The target is a bacterial polymerase beta nucleotidyltransferase domain-containing protein.

Target sequence: MKYGLPINTLVKIQNVFAQHPEVEQVLLYGSRAKGNYKPGSDIDLTILGSDANEQLLSLLLTQLDDLNTPYLMDVSLYSQIDSVDLKKHIDNYGQVFYSRSLK

Starting binder, an 81-residue minibinder: SKELRRYMIVEELRAFFRKGLELRKLAQRKEKVEEVKKILEAIDKKVTKILKENPDDDEIVSRVFKVKKLIRLSRAELAKN

Folding the sequences together gives this model.
């Protein structure tokens, strides 16, 4: 278990991101990053990557939903987050969920 | 109770998010386009009302904007040729 998630679930999600080189990093935030989650808590993810755009975001939402996990997964582009409070939370509590393996 | 009402609002927003994922897929495939447009508008009105009634609840506000993001993405799909 990591972030309150089974390891096989983590790997499935990470493998979706690994299909897309535009995804440089994914940060986990929210209760699972803070450690105050409940078993049914959502998975809140935000994407870092200069080439990541809304077309990629739409594709990722479909691919993640198709995994048929019991979790609601929200994905955003970090560059599009306008909330100062949300950015502070991500900067303070965000955990690196995925990093691209490229050199 | 106030706690029960809040819980029910949160669960309703979670249900709208699940529906939003479905509607986005339909929009991408150009299936049931006029029905999808009507449902997107109905959900948008409902979540906007929830936001107006709960402006200081950070979780509710956050969930409303997650649903509005899906509505925006769905409308963008419908606007493509």
């Amino acid at each position: 278990m990591k972030y309150g998630l089974p390891i096989n679930t983590l790997v499935k999600i990470q493998n979706v991101f690994a299909q897309h080189p535009e995804v440089e990093q994914v940060l986990l935030y929210g209760s699972r990053a803070k450690g105050n989650y409940k078993p049914g808590s959502d998975i809140d993810l935000t994407i870092l990557g200069s080439d990541a755009n809304e077309q990629l975001l739409s594709l990722l939402l479909t691919q993640l939903d198709d995994l048929n996990t019991p979790y609601l997964m929200d994905v955003s582009l970090y560059s599009q987050i306008d909330s100062v409070d949300l950015k502070k939370h991500i900067d303070n509590y965000g955990q690196v969920f995925y990093s691209r393996s490229l050199k | 109770s106030k706690e029960l009402r809040r819980y029910m609002i949160v669960e309703e927003l979670r249900a709208f998010f699940r529906k939003g994922l479905e509607l986005r897929k339909l929009a991408q495939r150009k299936e049931k386009v006029e029905e999808v447009k009507k449902i997107l508008e109905a959900i948008d009105k409902k979540v906007t009302k929830i936001l107006k009634e709960n402006p200081d609840d950070d979780e509710i506000v956050s969930r409303v904007f997650k649903v509005k993001k899906l509505i925006r993405l769905s409308r963008a799909e419908l606007a493509k040729n």

Every structure here is computed, and every verdict on binding comes from a predicted interface, not a measurement.

We begin with p.Lys25Gln/p.Leu73Asn. In the binder's first helix, Lys25 rests against target Thr62 and forms salt bridges with Asp65 and Asp66; in the third, Leu73 leans on target Glu54. The pair is a large predicted loss for binding. No reliable bound arrangement emerges. Losing the charge, the hydrophobic side chain or both could be responsible.

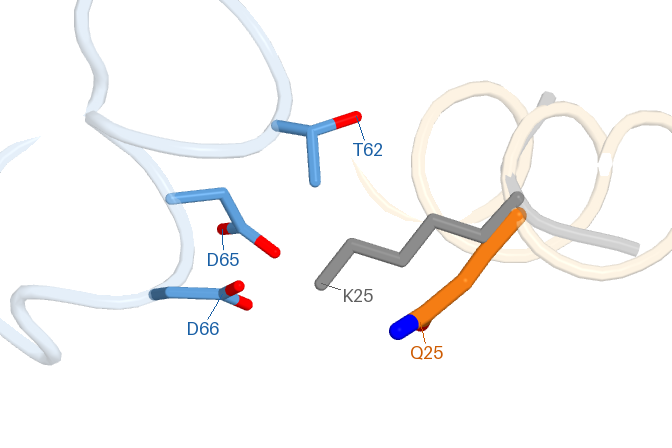
Here p.Lys25Gln is overlaid on the earlier pose near Thr62, Asp65 and Asp66, with the old side chain gray, the new one orange and target residues blue. These views use one predicted model apiece and draw its polar contacts as dashes; the description keeps to bonds found in a majority of the models.

Next comes p.Arg63Leu/p.Glu77Asp, in the third helix. Arg63 pairs with target Asp42, and Glu77 grazes target Ser58. Given these replacements, we would expect diminished binding. Asp77 and binder Gln28 gain hydrogen bonds to Ser58, but Leu63 only brushes target Asp42 and Leu72, and binder Phe17 and Arg18 lose packing. The gains probably cannot cover those losses.

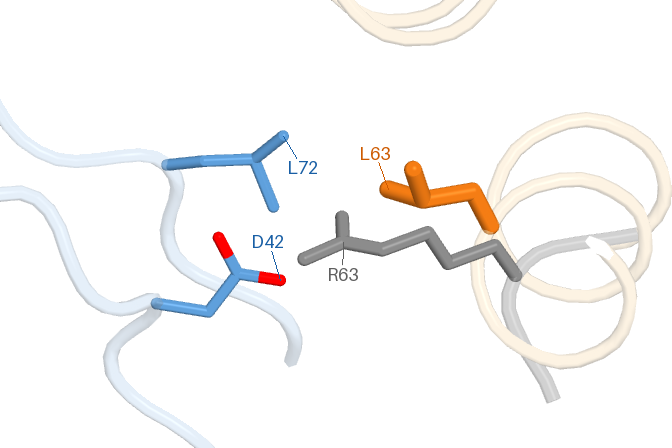
The replacement p.Arg63Leu is shown with target Asp42 and Leu72.

In p.Arg72Tyr/p.Lys80His, we replace a third-helix arginine that pairs with target Glu54 and a loop lysine that skims target Gln55. This variant may well bind far less tightly than the current lead, by prediction. Its placement is too uncertain to read contacts from. Tyrosine cannot form the salt bridge, but we cannot separate the two replacements.

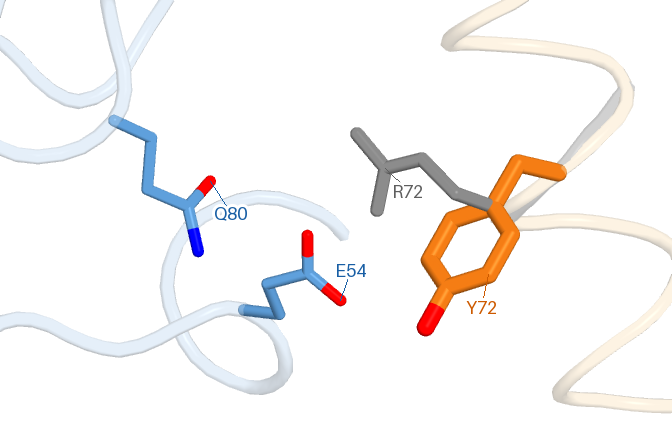
Overlaid on the earlier pose, p.Arg72Tyr appears with target Glu54 and Gln80.

Now take p.Ile9Thr, at a first-helix position with no lasting target contact. With it included, the binder is predicted to fall far behind the current lead. Thr9 makes no lasting contact either, yet binder Arg24 loses packing on target Ser58, and Lys25 on Thr62. Direct contacts do not explain this; perhaps isoleucine supports the binder's fold.

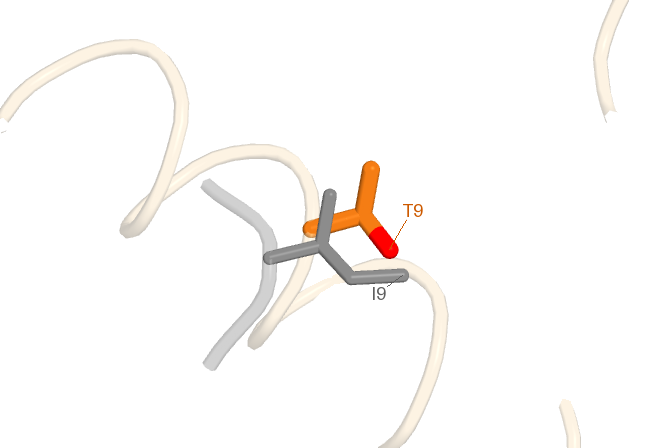
The replacement p.Ile9Thr has no target residue close enough to draw.

We turn to p.Phe17Tyr/p.Lys46Glu. Phe17, in the first helix, lies against target Leu72, Met73 and Asp74, while Lys46, in the second, has no steady partner. Together they are a predicted gain for binding, and both enter the current lead. Tyr17 keeps the packing and adds hydrogen bonds to Asp74 and the Met73 backbone. Glu46 has no steady partner either, but makes the binder more negative, so the credit remains unassigned.

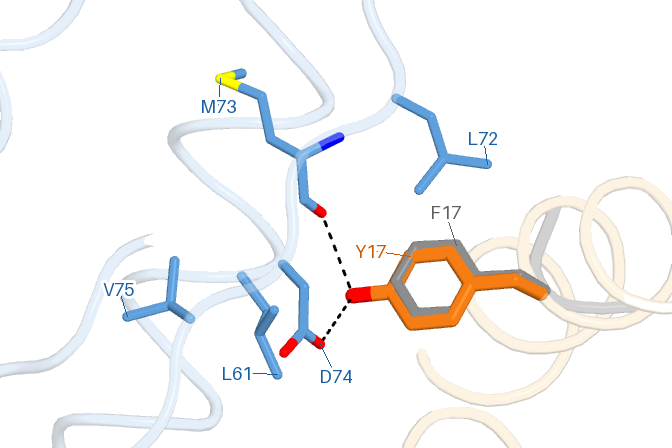
Target Leu61, Leu72, Met73, Asp74 and Val75 accompany p.Phe17Tyr.

With p.Leu70Met, we change a third-helix residue that just reaches target Leu61. The expectation is weaker binding. Methionine touches Leu61 just as lightly, so the contacts offer no explanation, though its flexibility might be a cost.

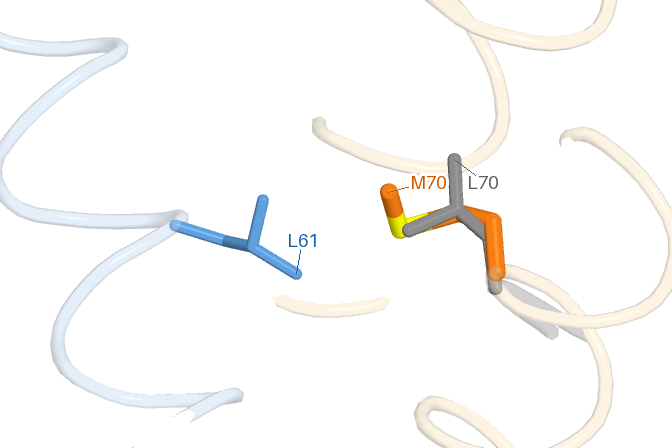
Here p.Leu70Met sits near target Leu61.

Consider p.Ser62Leu/p.Lys69Arg, both in the third helix. Ser62 has no steady contact; Lys69 pairs with target Asp74 and hydrogen-bonds to the Val75 backbone. In the prediction, this variant may well bind more tightly than the current lead, and we carry both forward. Arg69 retains those interactions and adds packing on target Ser76, while Leu62 brushes target Tyr29 and Leu86. Arginine's broad charged tip plausibly suits this strand, although leucine may contribute too.

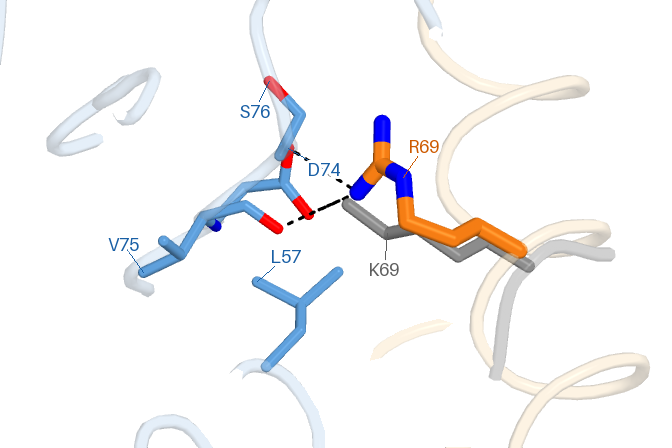
The replacement p.Lys69Arg is shown with target Leu57, Asp74, Val75 and Ser76.

Next is p.Tyr17Ile, at the ring that packs along target Leu72 to Asp74 and hydrogen-bonds there. With isoleucine, the binder is expected to trail the current lead badly. Ile17 holds only Leu72, and binder Lys25 loses target Thr62 and Asp66. Binder Leu62 and Lys66 pick up contacts, but a short, branched side chain apparently cannot cover the surface a ring does.

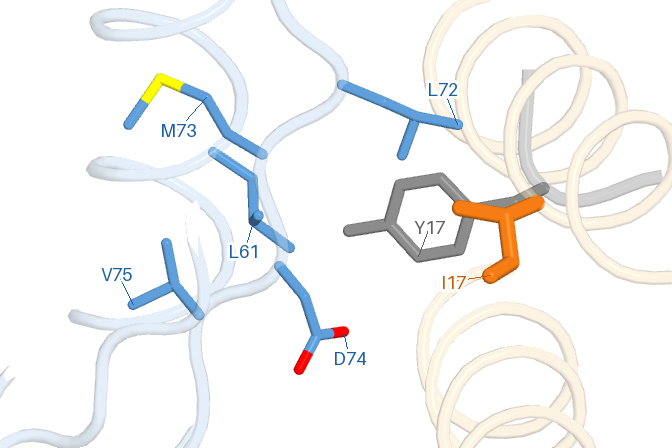
Here p.Tyr17Ile faces target Leu61, Leu72, Met73, Asp74 and Val75.

In p.Leu62Tyr/p.Glu77Gln, the outgoing leucine grazes target Tyr29 and Leu86, and the glutamate now hydrogen-bonds to target Ser58. The combination is a major computed loss for binding. We get no dependable picture of the complex. Tyrosine may be too bulky, or glutamine a poorer partner for serine.

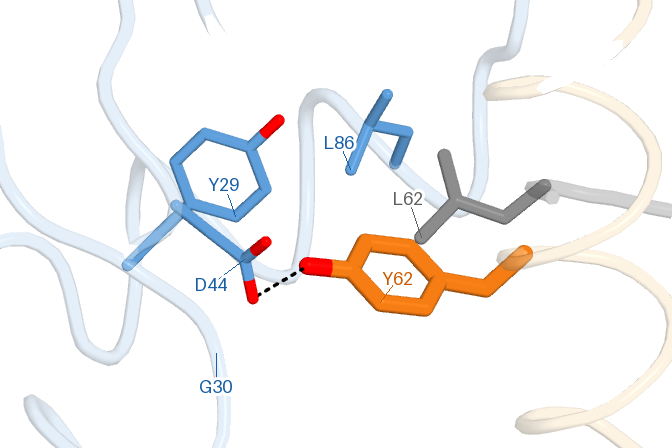
Target Tyr29, Gly30, Asp44 and Leu86 are drawn with p.Leu62Tyr.

Now p.Lys25Asp/p.Arg63Asn changes the lysine paired with target Asp65 and Asp66 and the arginine paired with Asp42. Given these, we would expect reduced binding. Neither new residue keeps a steady contact, and binder Arg24 loses packing on target Ser58, although Lys66 picks up Asp42. Removing positive charge opposite aspartates is the likely cost, and Asp25 may add repulsion.

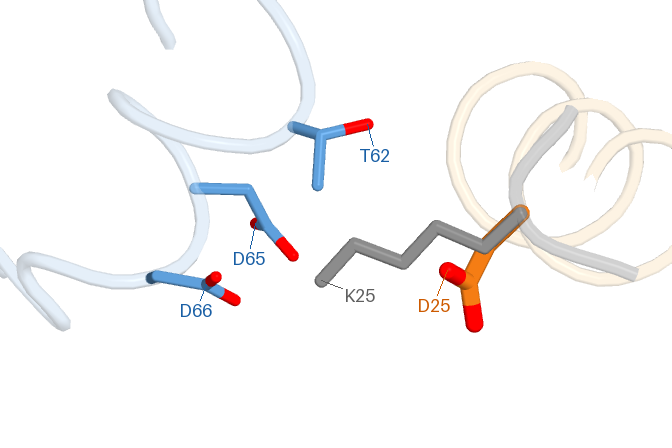
The replacement p.Lys25Asp appears with target Thr62, Asp65 and Asp66.

We try p.Tyr17Glu, again replacing the ring against target Leu72, Met73 and Asp74. Taken alone, this variant is predicted to bind much less tightly than the current lead. It finds no convincing position on the target. Glutamate removes the aromatic surface and probably brings an unwelcome negative charge near Asp74.

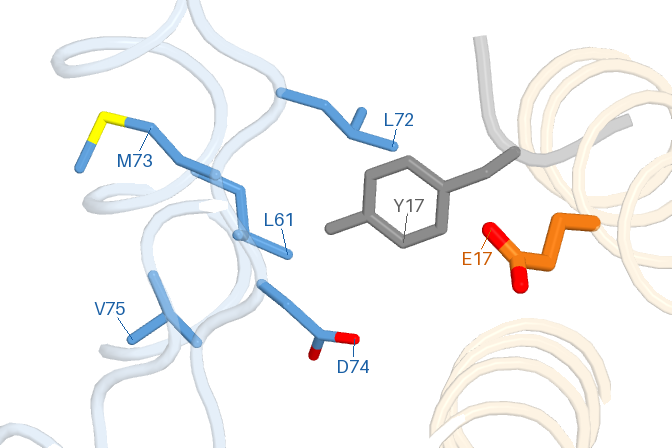
Here p.Tyr17Glu is shown with target Leu61, Leu72, Met73, Asp74 and Val75.

Then comes p.Arg72Asn, at the binder's salt bridge to target Glu54. Carrying it, the binder is predicted to lag far behind the current lead. Asn72 has no steady partner. Binder Leu62 gains packing on target Leu86, but Lys25 loses Thr62 and Arg69 loses its bond to the Val75 backbone. In this particular design, the salt bridge may help seat the wider interface.

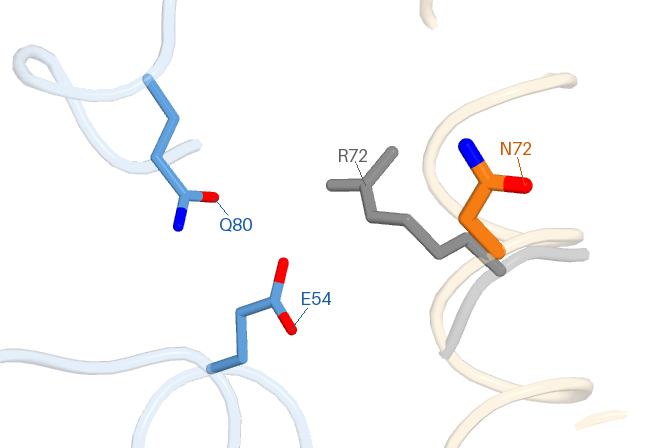
The replacement p.Arg72Asn is drawn with target Glu54 and Gln80.

With p.Arg24Leu, we change a first-helix arginine that hydrogen-bonds to target Ser58 and Thr62 and packs against both and Leu61. This is a large predicted gain for binding, and it joins the current lead. Leu24 packs on Leu61 and Thr62, while binder Gln28 now hydrogen-bonds to Ser58, backbone included, and rests on Thr62. Leucine seems to suit the hydrophobic patch while leaving glutamine room for the polar work.

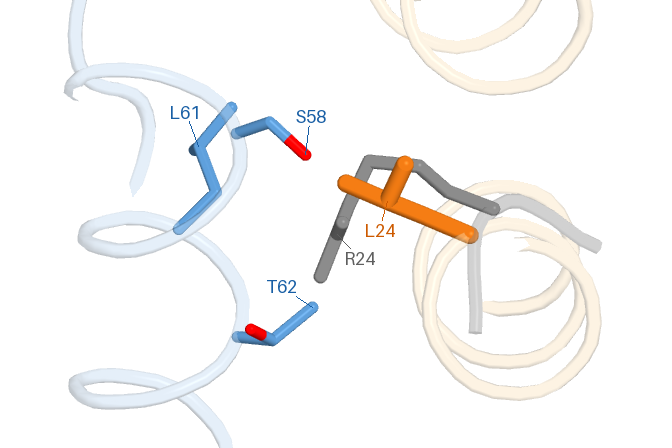
Target Ser58, Leu61 and Thr62 accompany p.Arg24Leu.

Next is p.Arg18Lys/p.Leu73Phe. Binder Arg18 leans on target Leu72, and binder Leu73 on target Glu54 and Leu57. Given this pair, expected binding is diminished. Lys18 keeps its contact, and Phe73 extends to target Ser58 and Leu61. However, binder Tyr17 loses packing on Met73, Arg69 on Ser76, and Glu77 loses its bond to Ser58. The larger ring may displace other contacts, though we cannot rule out the lysine.

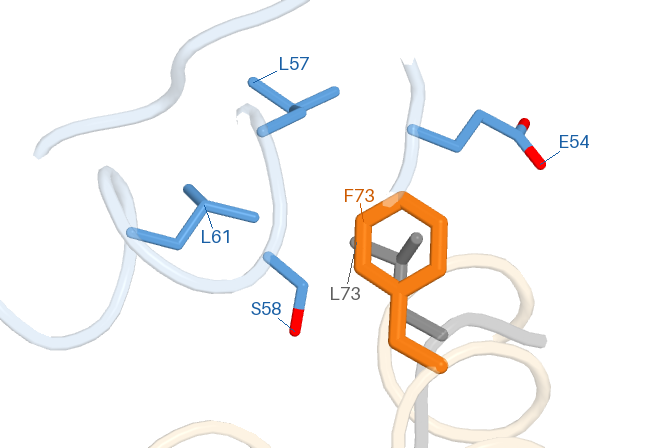
Here p.Leu73Phe meets target Glu54, Leu57, Ser58 and Leu61.

Now p.Tyr17Phe removes the hydroxyl that hydrogen-bonds to target Asp74 and the Met73 backbone. Taken alone, this variant may well bind about as tightly as the current lead in the prediction, so Tyr17 stays. Phe17 preserves the ring's packing, and binder Leu24 adds contact with target Ser58. The ring evidently matters more here than the hydroxyl.

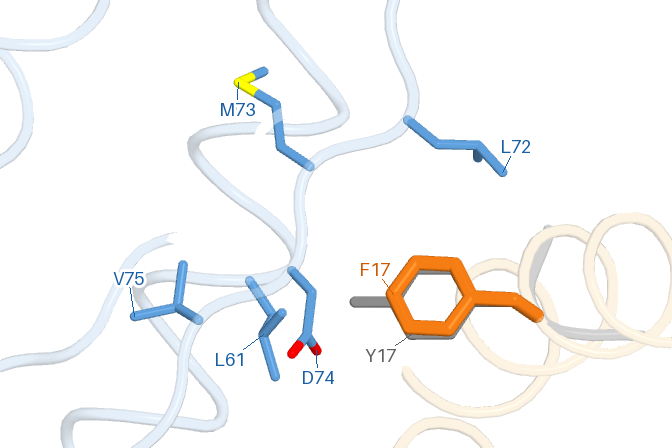
The replacement p.Tyr17Phe appears with target Leu61, Leu72, Met73, Asp74 and Val75.

Consider p.Glu34Lys/p.Arg72Asn. Glu34, in the second helix, has no steady contact, and Arg72 pairs with target Glu54. With both replacements, the binder is expected to track the current lead closely, and neither is kept. Neither new residue holds the target, while binder Leu73 gains packing on Ser58. Why is Asn72 tolerated now? Leu24 may have made the salt bridge dispensable, or Lys34 may compensate by restoring net charge.

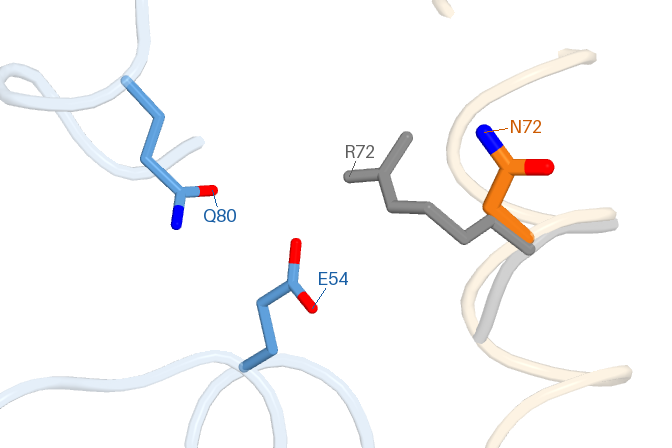
Here p.Arg72Asn is shown with target Glu54 and Gln80.

The best design overall carries p.Phe17Tyr/p.Arg24Leu/p.Lys46Glu/p.Ser62Leu/p.Lys69Arg. Its modelled interface is confident, and it is predicted to bind far better than the start.

Final sequence: SKELRRYMIVEELRAFYRKGLELLKLAQRKEKVEEVKKILEAIDKEVTKILKENPDDDEIVLRVFKVKRLIRLSRAELAKN

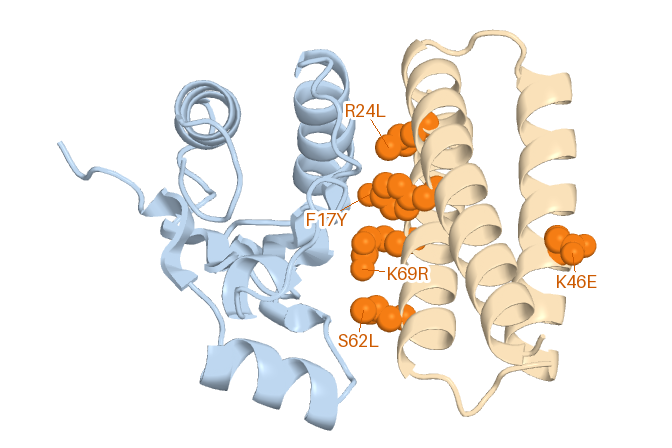
The whole final complex has the target pale blue, the binder pale orange and the changed side chains as orange spheres.

So what does this target want? The predictions favor an aromatic ring at binder position 17, against target Leu72 to Asp74, and leucine at 24, against Leu61 and Thr62, with Gln28 hydrogen-bonding alongside. Around these, the favored design offers positive side chains to the target's acids: Arg14 and Arg63 to Asp42, Lys25 to Asp65 and Asp66, Lys66 to Asp44, and Arg69 to Asp74. Arg72 serves Glu54, though its importance depends on context.

The predictions argue against isoleucine or glutamate at binder position 17, threonine at 9 and methionine at 70. More tentatively, because those replacements come in pairs, they discourage removing the charge at 25 or 63, adding bulk at 62, and moving away from leucine at 73.